The target was a DUF2794 domain-containing protein.

Target sequence: MNLTLVQTGVAQSSPTPLPVVPFDRMELTLILSVYGRKVGQGEWRDYAMDFLRERALFSIYARVSERPLYVVEKAPKLRNKQGQYSVINQQGRILKRGHDLRQVLRVLDPDLAVVE

Starting nanobody (VHH) sequence: QVQLVESGGGLVQAGGSLRLSCAASGRTSSLLQVGWFRRAPGKEREFVATIIWFADSAFYTDSVKGRFTISRDHAKNTVSLQMNSLRPEDTAVYYCAAIGLGGEPGRFSEPDYWGQGTRVTVSA

Nothing was measured in a lab: the structures and the outcomes are all computed predictions.

Round 1 tried R107V+F108L in the binder's CDR3, and the predicted verdict was detrimental. The changes removed a positive charge and an aromatic ring. Neither the start nor the variant could be placed reliably on the target, so contacts could not explain the drop. The start remained the running best.

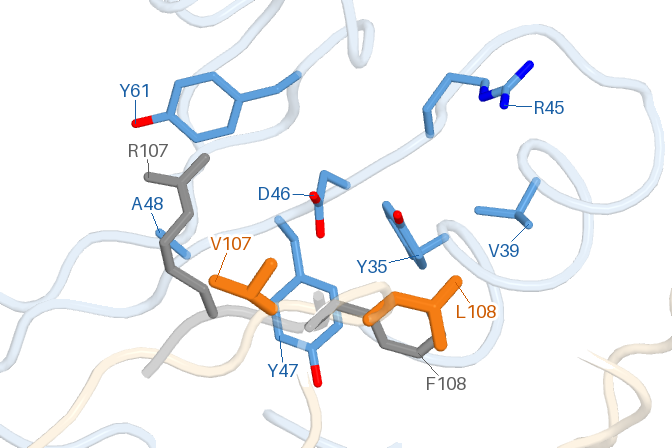
R107V+F108L near target Y35, D46, Y47 and Y61, with old side chains in gray, new ones in orange and target residues in blue. The close-ups each come from a single predicted structure, whose polar contacts are dashed; only those that persist from model to model count as bonds in the text.

In round 2, predicted affinity following L32V+F54S turned out about unchanged. Both side chains became smaller, one in CDR1 and one in CDR2. With the binding mode still uncertain, this said little about either position, and the pair was not kept.

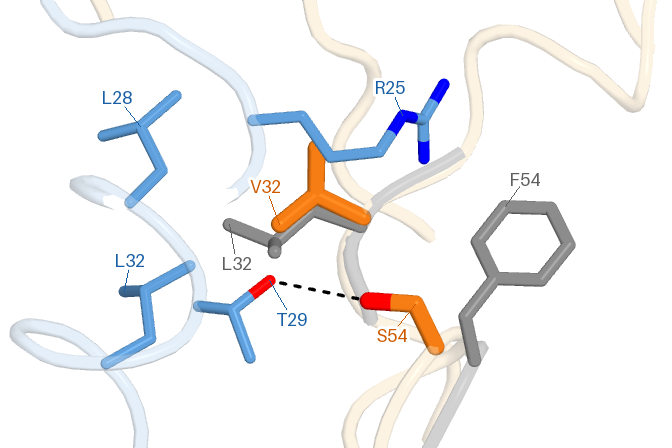
L32V+F54S near target R25, L28, T29 and L32, with the old binder laid onto the new pose.

For the G106Q variant in round 3, binding was expected to be far stronger than the running best's. The binder now had a well-defined pose, in which Q106 in CDR3 lay against target strand residue M49 and shared a main-chain hydrogen bond with it. Replacing a flexible glycine may have helped the loop hold the shape needed to pair with that strand. G106Q was carried forward.

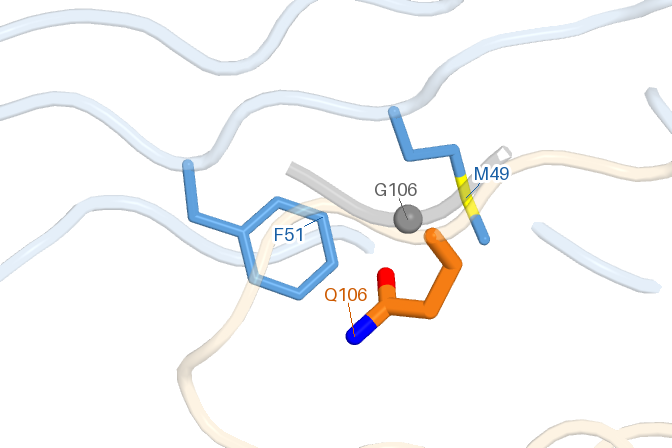
G106Q beside target M49 and F51.

In round 4, A55T+F59Y was predicted to make the binder bind far worse. In CDR2, A55 had only grazed target T29, while F59 had rested on target helix residues Y35, G36 and V39. The variant had no dependable pose and was dropped. An added hydroxyl or a branched side chain may have crowded the helix, but the two changes were not tested apart.

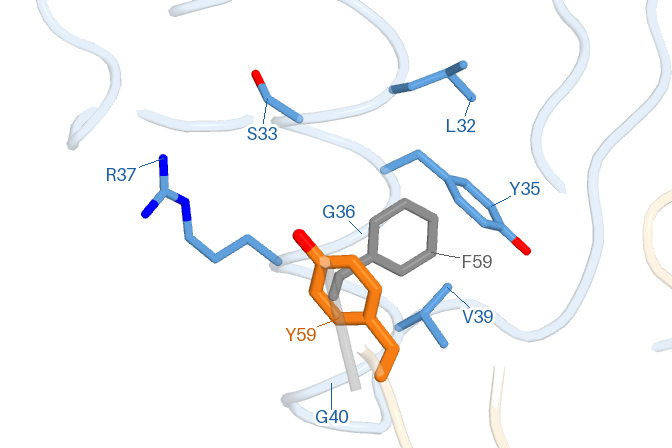
F59Y near target Y35, G36, V39 and G40.

The binder with F108L, in round 5, was a weaker predicted hit than the running best. F108 in CDR3 had nestled against target Y35, V39, D46 and Y47. Leucine kept the backbone hydrogen bonds to D46 and Y47 but lost the packing with V39 and D46, suggesting that it filled the site less fully. New contacts elsewhere, including binder R107 with target Y61, did not make up the difference, and F108 stayed.

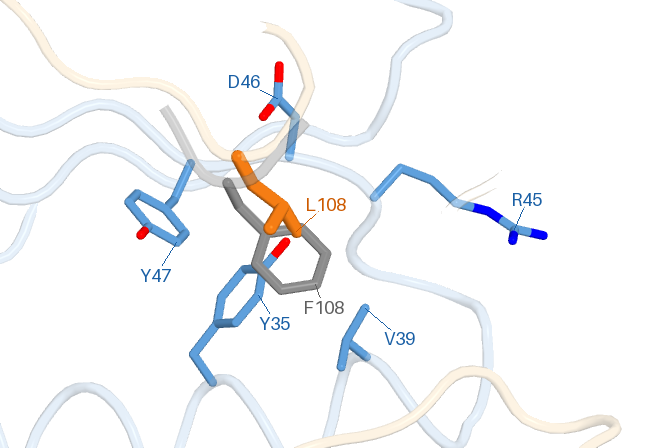
F108L among target Y35, V39, D46 and Y47.

In round 6, the prediction for F54E placed it far below the running best. F54 in CDR2 had leaned on target helix residues R25 and L28. Glutamate formed a salt bridge with R25 and touched T29 but left L28, and neighbouring contacts rearranged. The charge pair was apparently a poor trade for a ring covering nonpolar surface, and the change was discarded.

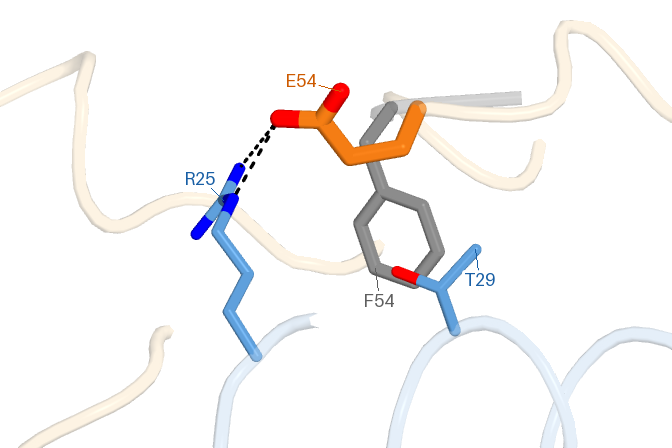
F54E near target R25 and T29, with the old binder laid onto the new pose.

Round 7 tried F108W, and the computed verdict was strongly detrimental. Where phenylalanine had fitted between the target's helix and strand, tryptophan left the binder without a reliable pose. Its double ring was probably too large for the space. F108 was retained.

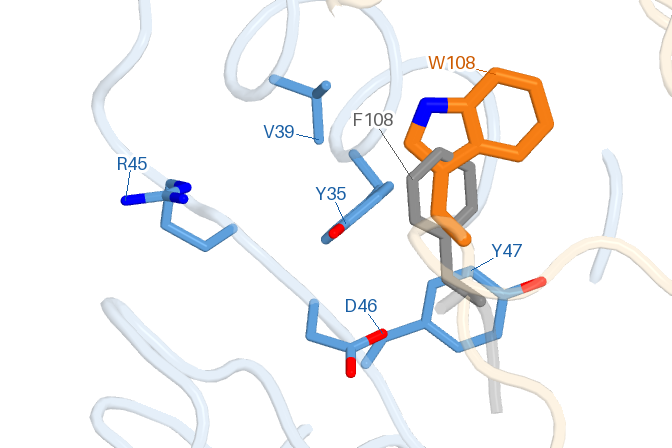
F108W among target Y35, V39, D46 and Y47.

In round 8, modelled affinity following Q33L turned out far higher. Q33 in CDR1 had both touched and hydrogen-bonded to target Y47. Leucine gave up the bond but kept the packing, and the adjacent binder L32 gained contact with target L28. This patch seemed to suit a hydrophobic side chain better than an amide, which is costly to strip of water. Q33L joined G106Q in the running best.

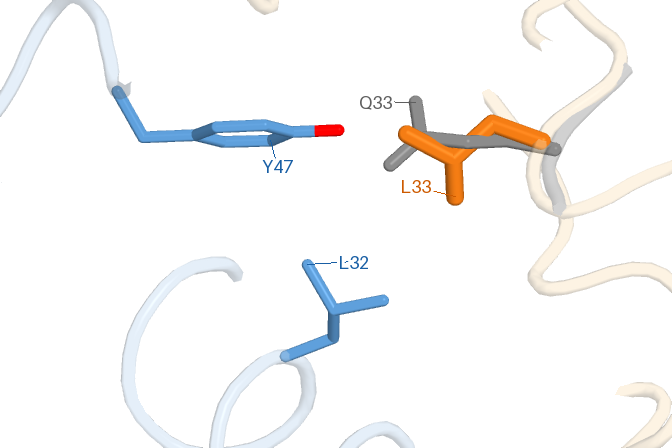
Q33L beside target L32 and Y47.

For the R107L variant in round 9, binding was expected to be weaker than the running best's. R107 in CDR3 had made a salt bridge with target D46 and lain against target A48 and Y61. Leucine reached only A48, so arginine's charge and length both plausibly mattered. R107 stayed.

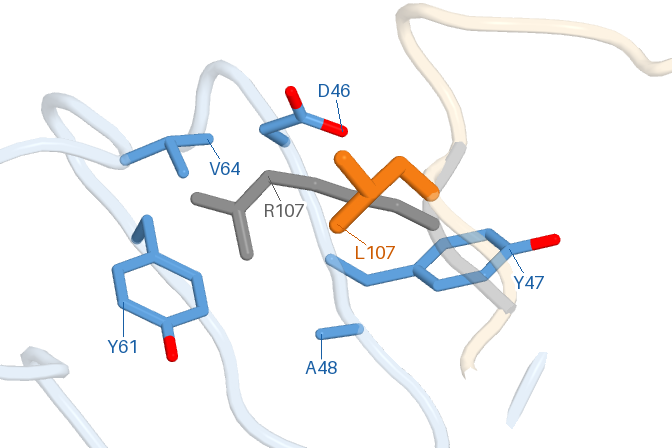
R107L near target D46, A48 and Y61.

In round 10, G100D+E104R was predicted to make the binder bind better. Neither CDR3 position had a steady contact with the target before or after, and binder Q106 lost its packing against target M49, so the contacts did not explain the gain. An effect on loop shape or charge was possible, though neither change could be credited alone. Both were carried forward.

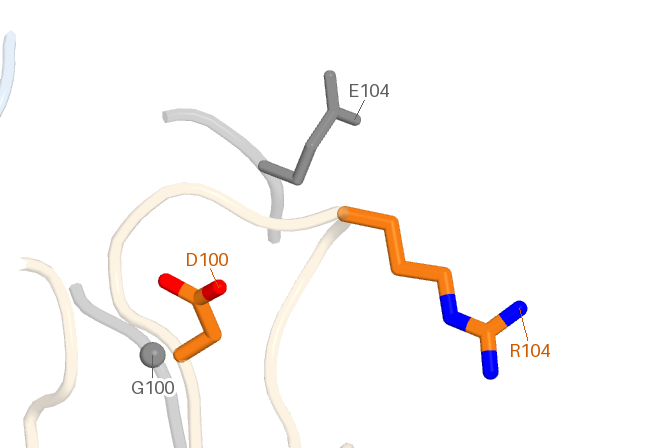
G100D+E104R, with no target residue close enough to be drawn.

The binder with S109N, in round 11, was predicted to be a hit comparable to the running best. S109 in CDR3 already hydrogen-bonded to target D46 through its backbone and side chain. Asparagine did likewise, adding packing there and a bond to the backbone of target R45, while binder R107 lost touch with target Y61. The extra contacts brought no clear benefit, and S109 was kept.

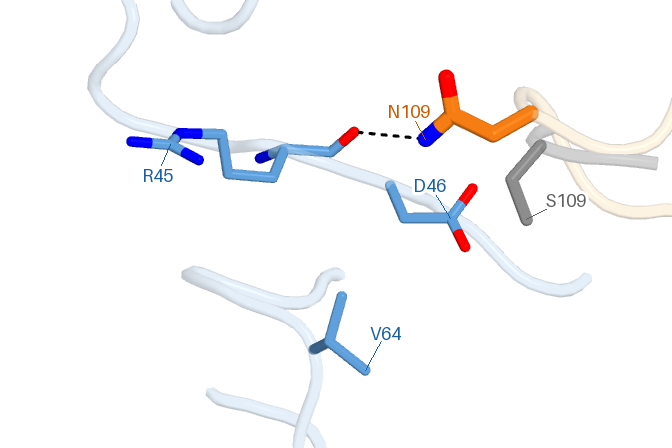
S109N near target R45, D46 and V64.

In round 12, the prediction for F108Y placed it below the running best. Tyrosine still lay against target Y35 and Y47, but lost the packing with D46 and the main-chain bond with Y47. Its hydroxyl may have nudged the loop away from the strand. Although binder L33 and D62 picked up contacts, the change was dropped.

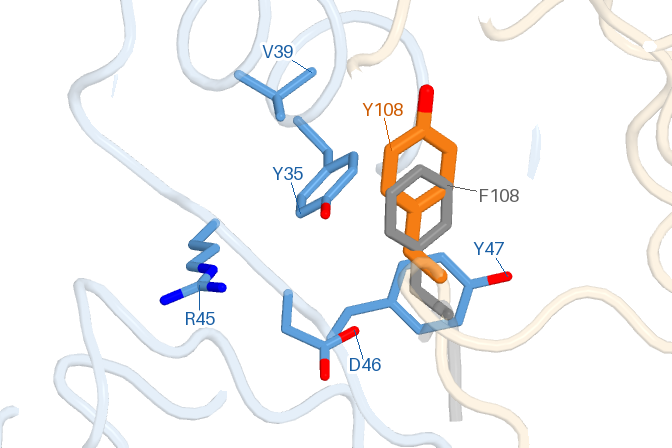
F108Y among target Y35, V39, D46 and Y47.

Round 13 tried F54W+Q106W, and the predicted verdict was detrimental. W54 stayed on target R25 and L28 and added a hydrogen bond to T29. W106 kept the main-chain bond with target M49 and spread over M49 and F51. However, binder F47 left target V39 and binder R107 left target Y61, so the added bulk may have altered how the binder sat. Neither change could be blamed alone, and neither was kept.

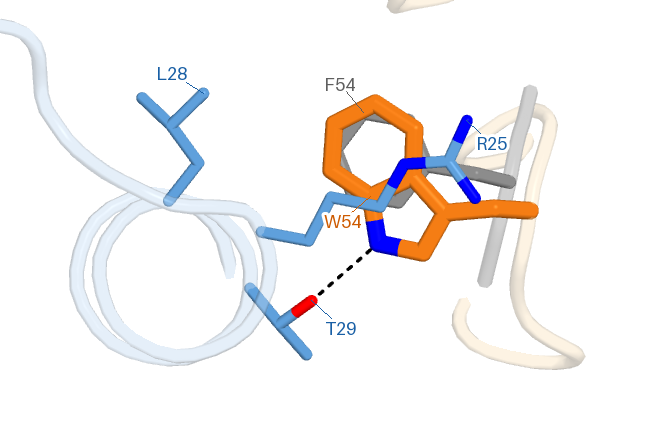
F54W near target R25, L28 and T29.

In round 14, computed affinity following Q106Y turned out lower. Tyrosine preserved the main-chain bond with target M49 and added packing there, while binder R107 again lost target Y61. The contacts gave no clear cause, but covering more of M49 with a ring did not appear to pay. Q106 stayed.

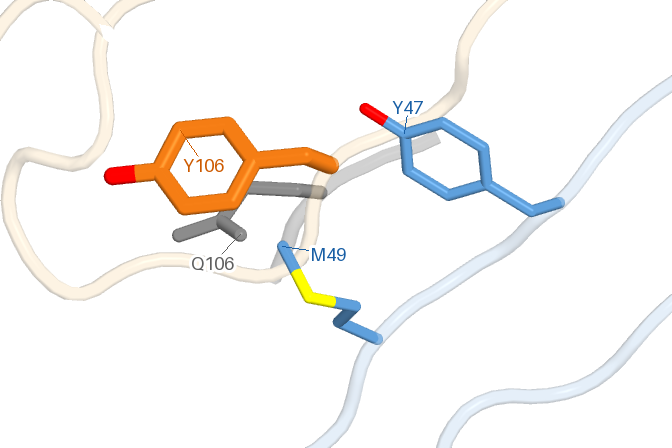
Q106Y beside target Y47 and M49.

For the R107F+F108K variant in round 15, binding was expected to be far weaker than the running best's. The salt bridge to target D46 and the backbone bonds to D46 and Y47 gave way to glancing contacts. The pose shifted, separating binder L33 from target Y47 and binder F59 from target Y35, and breaking the bond from binder Q106 to target M49. Together the changes likely undid the CDR3 anchor, removing a paired charge and putting another where a ring had fitted. Both were discarded.

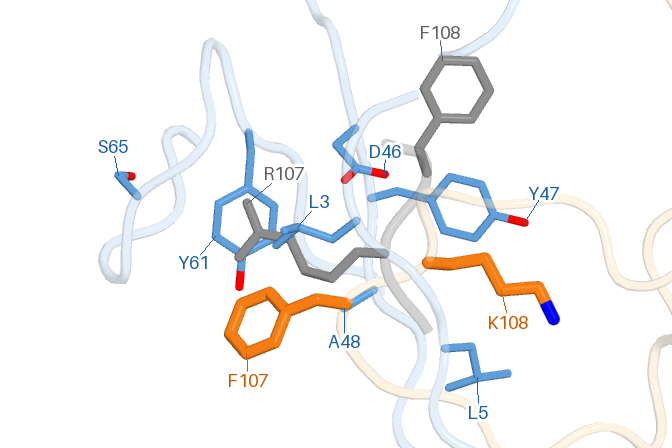
R107F+F108K near target D46, Y47, A48 and Y61.

In round 16, L101W was predicted to make the binder bind worse. L101 in CDR3 had bridged target L28 in the helix and F51 in the strand. Tryptophan kept L28 but traded F51 for the charged D24 and R25, and binder S29 lost its backbone bond to target R25. The larger ring seemed not to fit the hydrophobic gap, and L101 was retained.

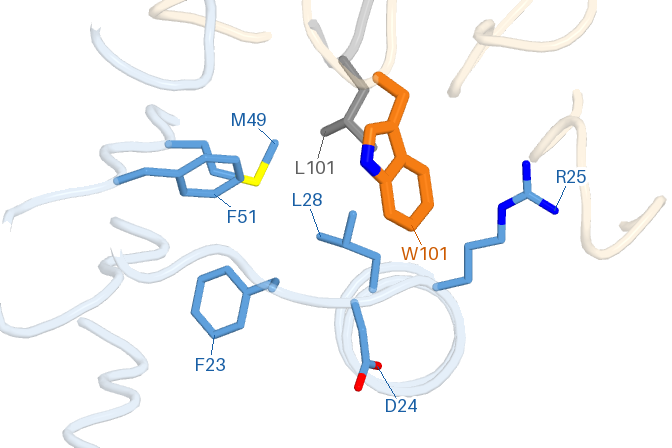
L101W near target D24, R25, L28 and F51.

The binder with F59I, in round 17, was a weaker predicted hit than the running best. F59 had spanned target Y35, G36 and V39, whereas isoleucine met only G36. Glycine leaves a shallow spot on a helix, which a flat ring probably covered better than a short branched chain. F59 stayed.

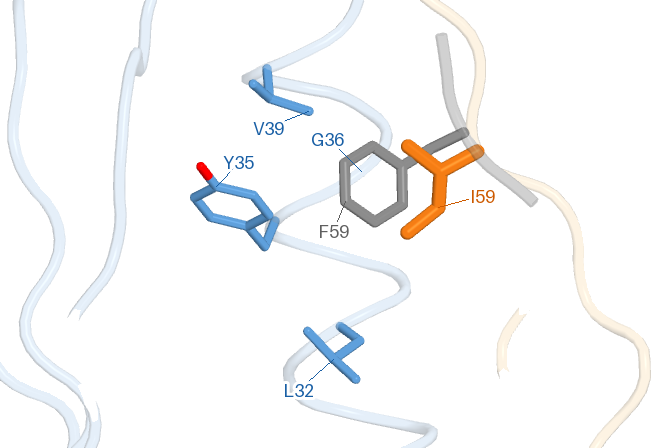
F59I near target Y35, G36 and V39.

In round 18, the prediction for F54E, now on the updated running best, placed it far below that design. Glutamate again paired with target R25 and lost L28. New backbone bonds from binder S30 and L31 to target R25 did not compensate, supporting the inference that nonpolar cover mattered more here. The change was dropped.

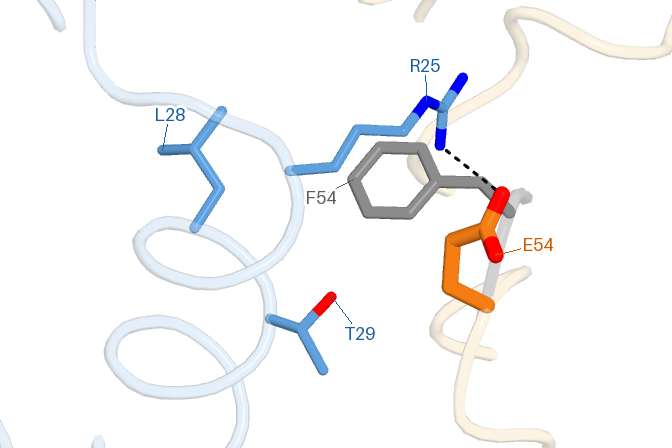
F54E near target R25, L28 and T29.

The best design overall came from round 10. It carried Q33L+G100D+E104R+G106Q, had a confidently modelled interface, and was predicted to bind far better than the start.

Final sequence: QVQLVESGGGLVQAGGSLRLSCAASGRTSSLLLVGWFRRAPGKEREFVATIIWFADSAFYTDSVKGRFTISRDHAKNTVSLQMNSLRPEDTAVYYCAAIDLGGRPQRFSEPDYWGQGTRVTVSA

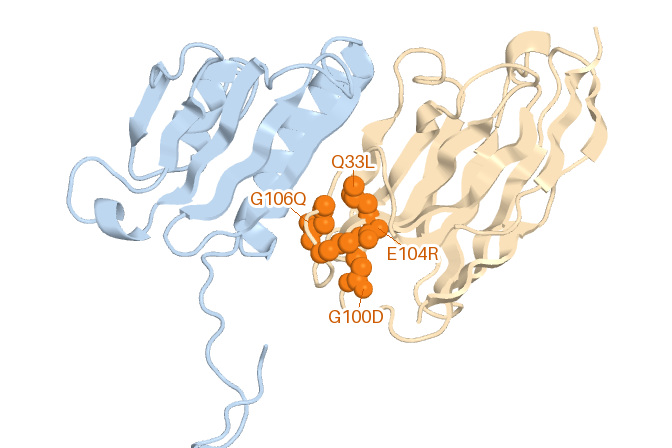
The whole final complex, with the target in pale blue, the binder in pale orange and the side chains that differ from the start as orange spheres.

The predictions favored a binder whose CDR3 ran along the target strand from D46 to M49, held by backbone hydrogen bonds. Binder position 106 did best with glutamine, ahead of glycine or tyrosine, and 107 with an arginine reaching target D46. Position 108 needed phenylalanine, with leucine, tyrosine and tryptophan all falling short, while 109 accepted either serine or asparagine as a small polar partner for target D46.

Around that anchor, the predictions favored closely fitting hydrophobic side chains from the binder: L33 on target Y47, L101 between target L28 and F51, F54 on target R25 and L28, and F59 over target Y35, G36 and V39. Binder D100 and R104 helped as a pair without steady contact. The things to avoid were an acid at binder position 54, even one that made a salt bridge, smaller side chains at 59, 107 or 108, and bulkier ones at 101, 106 or 108.